A nanobody against an acetyltransferase, round by round

A lone tryptophan, set in a helix, stands out in this site on the target, an acetyltransferase. Around it, helices, strands and loops present a mixture of greasy and charged side chains. The binder was a 115-residue nanobody. All structures and binding effects described here were computed, and none was measured.

Target sequence: MTLRTARLVLRDMGEEDLPALRTILTDPAAMTAYEGAFTDAECRAWLERNLQRYADDGFGLWAVELADAPGEMIGQCGITRQRIDDDDVLEVGYLFQRAHWHRGYATEAAAASRDWAFRKLDAPTVWAKVRDTNVASMNVAIRLGMTIRRRFVTHYRGVDMPHFGFAVDR

Starting nanobody: EVQLVESGGGLVQTGDSLRLSCAASGSTSRPFSMAWFRQAPGKQRELVARVTVTEKAEYADFAKVRFTISRDTAKQTVYLQMSSLRPEDTAVYYCAVGTLRGKYWGQGTQVTVSS

The predicted pose of the binder on its target:
């Protein structure tokens, strides 16, 4: 599966992407919303879960590359099935290597993913679940045309983590 | 909810071809994937082929050469073209669809391949 933007290519992840994925998931600065960096075992589990999404759904989080430097994953972005309260929803997720922040890549990739879901899945709405301390992620959601439609708490490792459910309609 | 109607099964001889079809209806949500599974007597249900919303097809090893899955998006229908059938292909063939709300199964259609 391949999506193209002005500067980016979004493609299916594979086993070969695990090192680049580790660069993101083991970075404490990138992972503050998840209560810290992942272990190697957690990184592998993240990849395996995502490969299962491709098998089950036909979509998931994609490897993001710069169009002019193919083969190097700089982030992940895509559409996943999620739950908010008792509702099944489609969520756009975006998480990029710190070296590539502040260049509009997350917004560019997420906009392409949102439009893909509208067009290919006939999705009525696309969501983003964002922890209430994650201002950078909220800025991306706002640039996607999203507004807050839900507030909820996720309980994780003994921490109550308030979240916003941002959403935009087709 | 999604309703699935399978057809095209029957009794055929070794070397024959069959085309199975499965039409999905009754839901406002678009299926993300459509698949064929089979279950031979005394065996576990196993994937035959799957096609996703991106038109990417996946095949079990036994099906890669002899079977072709295709999808008609306008009719919400998935097909399985089976060629060079063998007695070991004898099974009940089930249509399955994946949606935002989960997976749905058809009632099954019998395929019997005589020697």
């Amino acid at each position: 599966m391949t999506l193209r933007t002005a500067r980016l290519v979004l493609r299916d992840m594979g086993e070969e992407d695990l090192p680049a994925l580790r660069t993101i998931l083991t970075d404490p600065a990138a992972m503050t919303a998840y209560e810290g960096a992942f272990t190697d075992a957690e990184c592998r589990a993240w990849l395996e879960r995502n490969l299962q999404r491709y098998a089950d759904d036909g979509f998931g989080l994609w490897a993001v590359e710069l169009a002019d430097a193919p083969g190097e994953m700089i982030g992940q972005c895509g559409i996943t099935r999620q739950r908010i309260d008792d509702d099944d929803v489609l969520e756009v997720g975006y998480l990029f290597q710190r070296a590539h922040w502040h260049r509009g890549y997350a917004t560019e990739a997420a906009a392409a993913s949102r439009d893909w879901a509208f067009r290919k899945l006939d999705a009525p709405t696309v969501w983003a679940k964002v922890r209430d301390t994650n201002v950078a992620s909220m800025n991306v959601a706002i640039r996607l045309g999203m507004t807050i439609r839900r507030r909820f708490v996720t309980h994780y490792r003994g921490v109550d983590m308030p979240h916003f459910g941002f959403a935009v309609d087709r | 909810e999604v309703q699935l109607v399978e057809s095209g099964g029957g009794l055929v001889q070794t070397g024959d071809s069959l085309r199975l079809s499965c039409a999905a209806s009754g839901s406002t949500s678009r299926p993300f994937s459509m698949a064929w599974f089979r279950q031979a007597p005394g065996k576990q249900r196993e994937l035959v082929a799957r096609v996703t919303v991106t038109e990417k097809a996946e095949y079990a090893d036994f099906a890669k050469v002899r079977f072709t899955i295709s999808r008609d998006t306008a009719k919400q229908t998935v097909y399985l073209q089976m060629s060079s059938l063998r007695p070991e292909d004898t099974a009940v063939y089930y249509c399955a669809v994946g949606t935002l709300r989960g997976k749905y199964w058809g009632q099954g259609t019998q395929v019997t391949v005589s020697s």

Residues are numbered sequentially along each chain, without an antibody numbering scheme. In the starting model, the binder's Phe32 (CDR1) lay against target Asp57, Phe59, Arg81, Leu90 and Leu121. The binder's Val53 (CDR2) met target Trp116 and Leu121, and its Leu100 (CDR3) rested on a strand surface made of Arg81, Asp88, Val89 and Leu90. Each round edited the best design so far, called the parent.

Round 1. Per the model, binding after R30N+T54V moved upward. In CDR1, Asn30 kept the arginine's hydrogen bond to the backbone of target Lys120 and added both packing and a backbone-to-backbone bond with Leu121. In CDR2, Thr54 had leaned on target Met1, whereas Val54 only grazed the surface. The binder's Ser33 and Arg50 lost their bonds to the backbones of target Asp56 and Ala55. A closer fit at position 30 plausibly outweighed those losses, though neither edit was tried alone. This design became the parent.

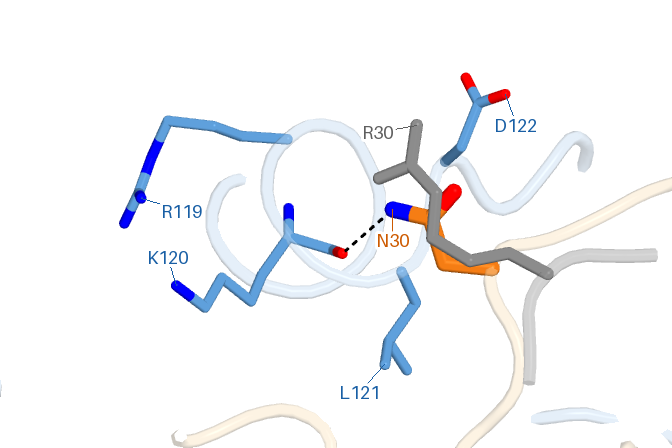
R30N beside target Lys120 and Leu121, with the old side chain gray, the new one orange and target residues blue. These views use one predicted model apiece and draw its polar contacts as dashes; a bond that most other predictions lack is treated as absent in the text.

Round 2. The predicted outcome of N30L+F32L for engagement of the target was a large loss. The model could not place the variant reliably, so its contacts were unknown. Leucine lacks both the hydrogen-bonding amide of Asn30 and the broad ring of Phe32, and either difference could have mattered. The parent stayed.

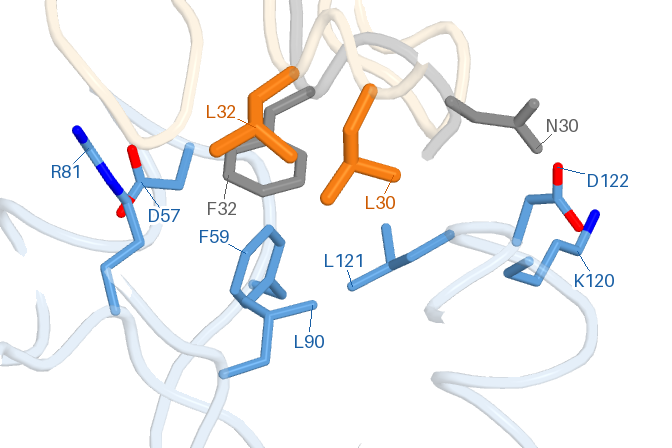
N30L and F32L near target Phe59, Leu90, Lys120 and Leu121.

Round 3. The computed effect of F32N+V54H on binding was strongly detrimental, with no trustworthy placement. Val54 had been peripheral, while Phe32 had covered target Phe59, Leu90 and Leu121. A small polar amide probably suited that greasy patch poorly, but the histidine may have contributed. Both edits were dropped.

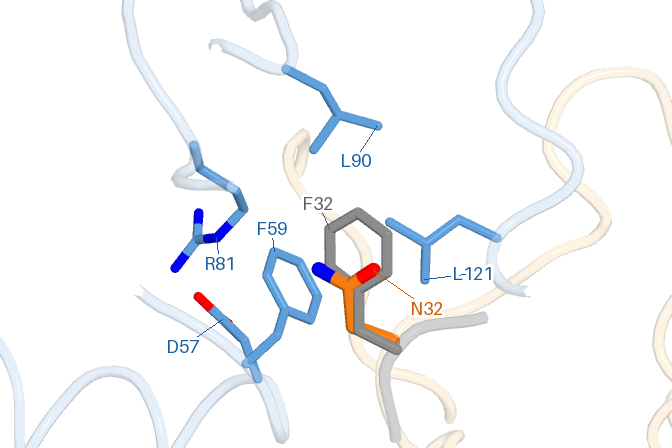
F32N laid onto the earlier pose, with target Phe59, Leu90 and Leu121.

Round 4. Modelled binding after F32Q+L100A moved sharply downward, and the binder's position again became uncertain. Phe32 and Leu100 had both touched target Arg81 and Leu90. Making one polar and shortening the other presumably stripped much of the nonpolar cover from that surface. Neither edit was kept.

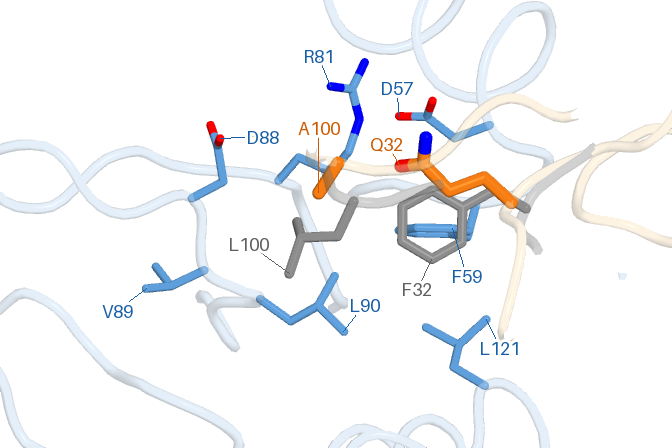
F32Q and L100A laid onto the earlier pose, around target Arg81, Val89 and Leu90.

Round 5. The predicted outcome of G98N was essentially no change. Gly98 in CDR3 had made no consistent contact, and the asparagine only brushed target Asp56, Asp57 and Arg81. There seemed to be room for an amide but no firm partner for it. The parent kept its glycine.

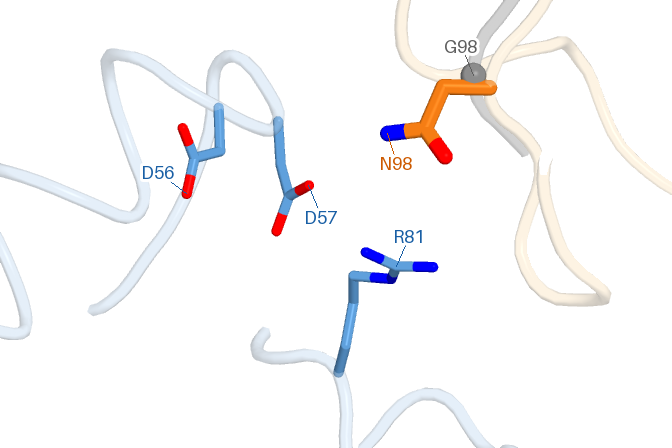
G98N near target Asp56, Asp57 and Arg81.

Round 6. The modelled effect of T52M on binding was detrimental. This CDR2 position still met target Gly58, but the binder shifted. Its Glu55 reached target Lys120, and its Lys103 bonded to the backbone of Asp56. In exchange, Asn30 lost its hydrogen bonds and Phe32 left target Leu90. The longer side chain may have displaced CDR1 from a better seat. Thr52 was retained.

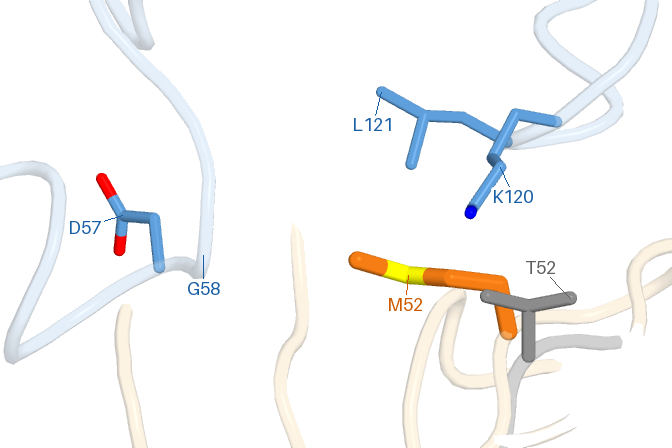
T52M near target Asp57 and Gly58, with the old binder laid onto the new pose.

Round 7. Per the model, binding after T28Y+V53M moved far downward, leaving no dependable arrangement to inspect. The binder's Thr28 had skimmed target Asp122 and Pro124, and Val53 had sat against Leu121. Both replacements were bulkier, so crowding was a possible cause, at either position. The parent stood.

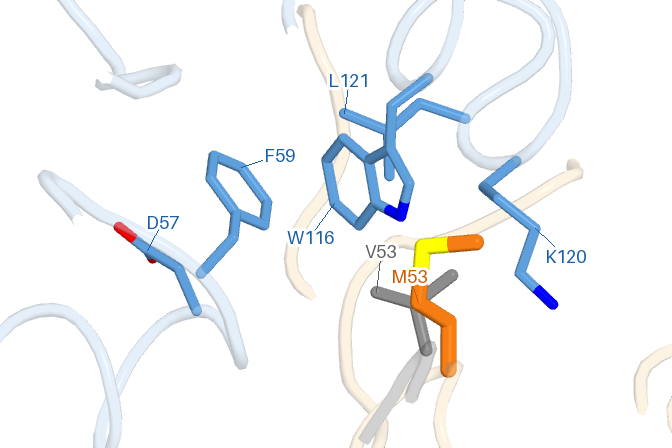
V53M beside target Trp116, Lys120 and Leu121.

Round 8. The predicted outcome of S29Y was a large improvement. Ser29 in CDR1 had hardly reached target Leu121 and Asp122. Tyrosine extended onto Leu90, Ala123 and Pro124, and the binder's neighboring Thr28 also settled against Pro124. This single edit apparently covered a nonpolar patch that serine had been too small to use. It was carried forward.

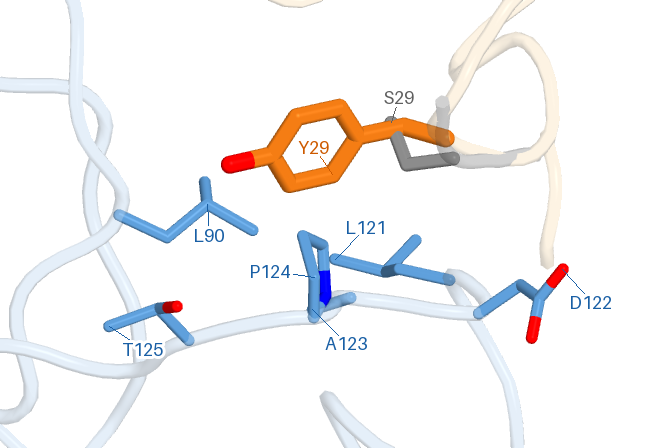
S29Y with target Leu90, Ala123 and Pro124.

Round 9. The computed effect of Y29L+T52Q on binding was severely detrimental, and no credible complex emerged. Leucine is nonpolar but may have been too short to replace Tyr29 on its patch. Glutamine, like methionine before it, also lengthened position 52 against target Gly58. The two explanations could not be separated, and the variant was set aside.

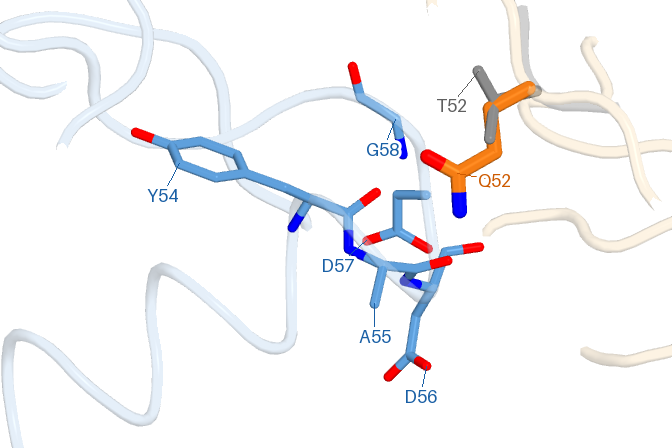
T52Q laid onto the earlier pose, beside target Asp57 and Gly58.

Round 10. Modelled binding after N30L+S33E moved steeply downward, without a reliable placement. The binder lost the Asn30 amide beside target Lys120. Ser33 in CDR1 had lightly touched target Asp56, so glutamate there might also have been repelled by Asp56 and Asp57. The parent was unchanged.

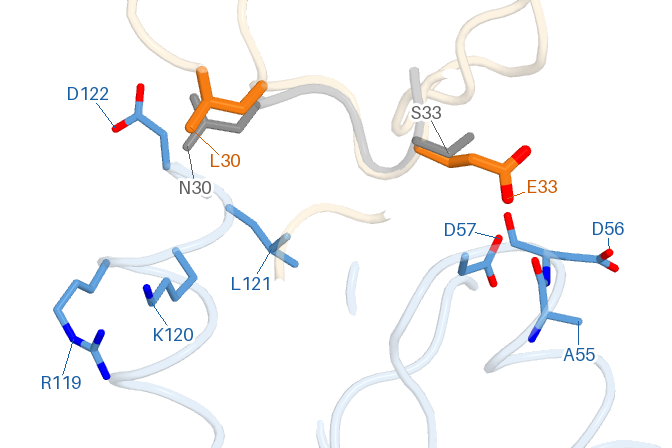
N30L and S33E near target Asp56, Asp57, Lys120 and Leu121.

Round 11. The predicted outcome of Y29R+R50N was a large loss. Arg29 found no lasting contact where tyrosine had covered target Leu90, Ala123 and Pro124. The binder's Thr28 left Pro124, and Asn30 lost its hydrogen bonds. Position 50 in CDR2 remained only marginally in touch with target Ala55. This suggested that a charged group on the nonpolar patch had loosened CDR1, although R50N could not be excluded. Both edits were discarded.

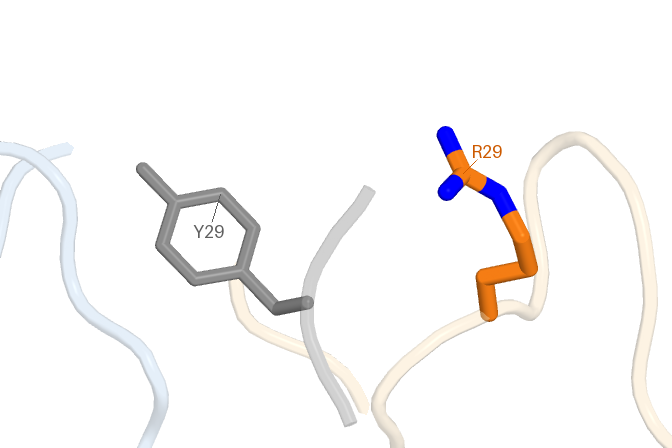
Y29R with the old binder laid onto the new pose and no target residue close enough to draw.

Round 12. The modelled effect of Y29M+R50K on binding was favorable. Met29 covered the same target residues as tyrosine, namely Leu90, Ala123 and Pro124, though the binder's Thr28 gave up its packing on Pro124. Lys50 hydrogen-bonded to the backbone of target Ala55, which arginine had only grazed in the parent. The patch thus seemed not to require a ring, and the regained bond may have helped, but the gain belonged to the pair. This became the new parent.

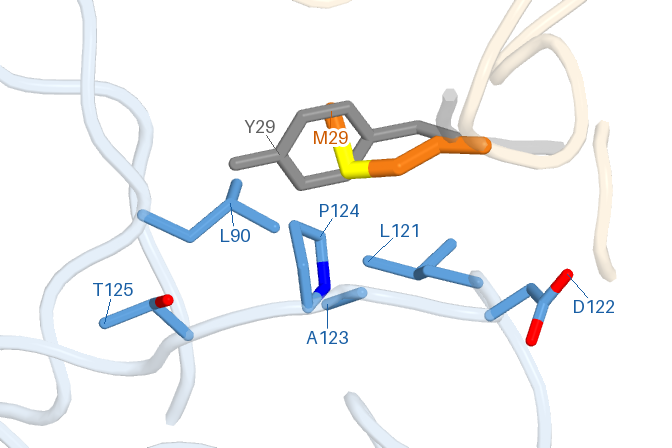
Y29M against target Leu90, Ala123 and Pro124.

Round 13. Per the model, binding after N30L+R101F moved far downward. Leu30 lost the hydrogen bonds to target Lys120 and Leu121 and scarcely reached either residue. Position 101 in CDR3 stayed at the fringe of target Asp88. The binder's Val53 gained contact with Lys120, but Leu100 lost Arg81. The missing bonds offered the likeliest explanation, consistent with the earlier pairs containing N30L. The parent stayed.

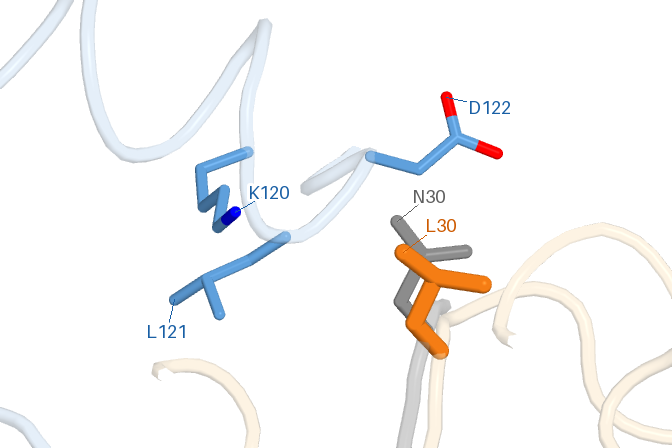
N30L beside target Lys120, Leu121 and Asp122.

Round 14. The predicted outcome of V54M+L100I was a large loss. Val54, which by then rested on target Gly58, gave way to a methionine touching Trp116. Ile100 met the same strand residues as leucine. The contacts did not explain so large a drop; extra length at 54 or altered branching at 100 might have spoiled the fit. Neither was adopted.

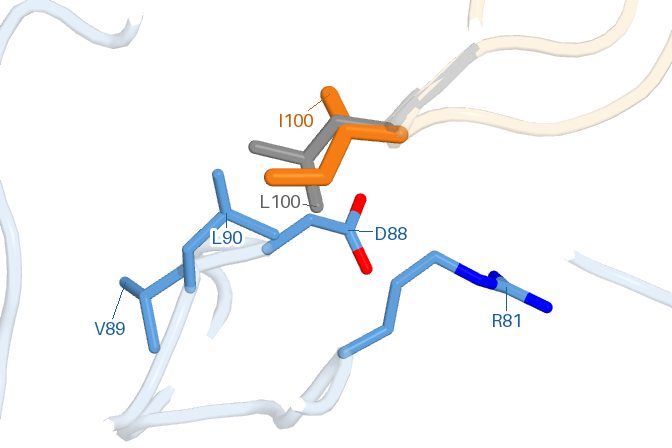
L100I against target Arg81, Asp88, Val89 and Leu90.

Round 15. The computed effect of R101N on binding was about neutral. Both side chains merely skimmed target Asp88, so the arginine's charge apparently contributed little despite the nearby acid. The parent kept Arg101.

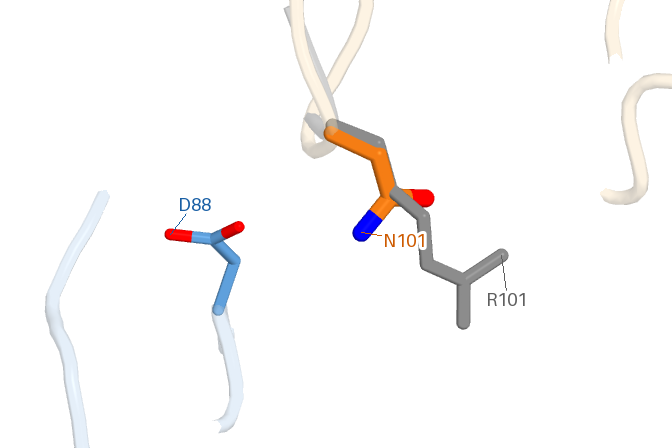
R101N near target Asp88.

Round 16. Modelled binding after V53I+V54L moved downward. Ile53 kept target Leu121 and added Lys120, while Leu54 traded Gly58 for Met1. Reaching more of the target did not help, perhaps because the compact valines let CDR2 sit more snugly. Both valines were retained.

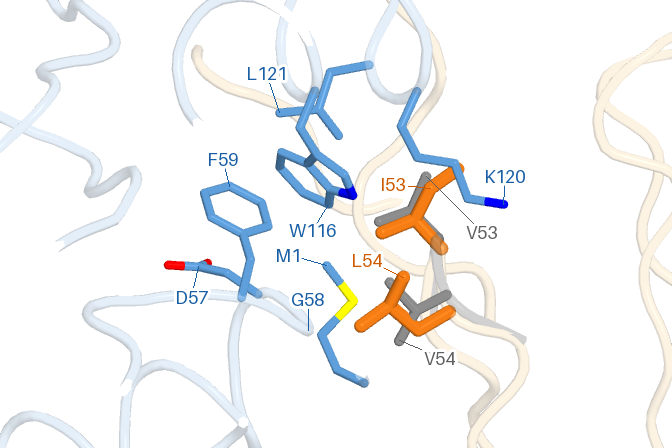
V53I and V54L among target Met1, Gly58, Lys120 and Leu121.

Round 17. The predicted outcome of F32Q+V53I was a large loss, with no convincing placement. Phe32 and Val53 had both lain against target Leu121. Ile53 had still allowed a defined complex in the previous round, which pointed toward loss of the ring as the likelier cause. The variant was dropped.

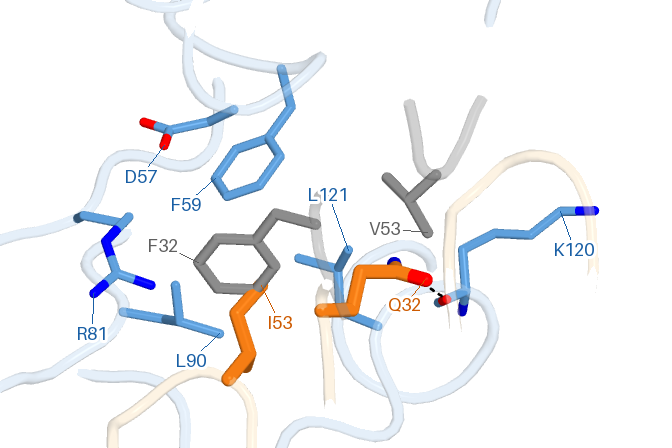
F32Q and V53I near target Phe59, Leu90 and Leu121.

Round 18. The modelled effect of T52M, now on the newer parent, was detrimental. Methionine kept the threonine's contact with target Gly58 and added Asp57. The contacts alone did not account for the decline, but a second loss from this single edit suggested limited room there. Thr52 stayed.

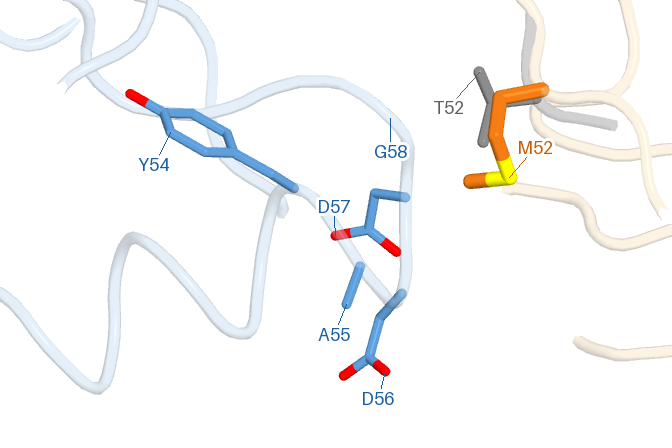
T52M beside target Asp57 and Gly58.

The best design overall came from round 12 and carried S29M+R30N+R50K+T54V relative to the start. It was predicted to bind far better, with a confidently modelled interface.

Final nanobody: EVQLVESGGGLVQTGDSLRLSCAASGSTMNPFSMAWFRQAPGKQRELVAKVTVVEKAEYADFAKVRFTISRDTAKQTVYLQMSSLRPEDTAVYYCAVGTLRGKYWGQGTQVTVSS

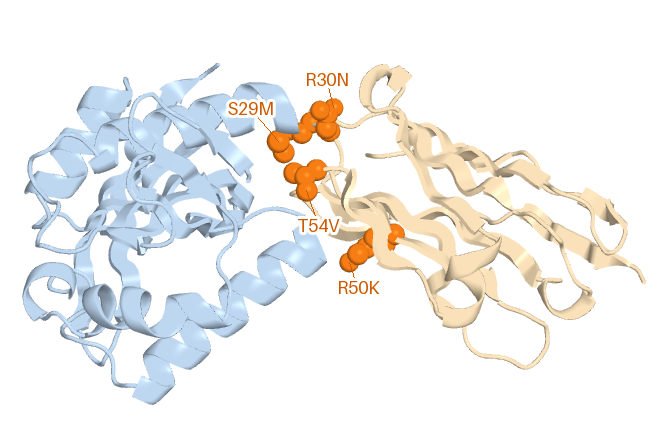
The final complex, with the target pale blue, the binder pale orange and side chains that differ from the start as orange spheres.

For this target, the predictions favored a CDR1 that combined nonpolar cover with backbone hydrogen bonds. Binder position 29 suited a large, uncharged side chain, methionine or tyrosine, over target Leu90, Ala123 and Pro124. Position 30 suited asparagine, bonding to the backbone of Lys120 and Leu121. Phe32 spanned the greasy center around target Phe59, Leu90 and Leu121, and Leu100 covered the adjoining strand surface. Every variant replacing either fared much worse, though always with a second edit.

In CDR2, the predictions favored Lys50 reaching the backbone of target Ala55, with compact Thr52, Val53 and Val54 against Gly58 and Leu121. Asparagine at 98 or 101 made little difference. The clearest thing to avoid was methionine at 52. Paired edits also argued against leucine or arginine at 29, leucine at 30, an acid at 33 and added bulk at 53 or 54.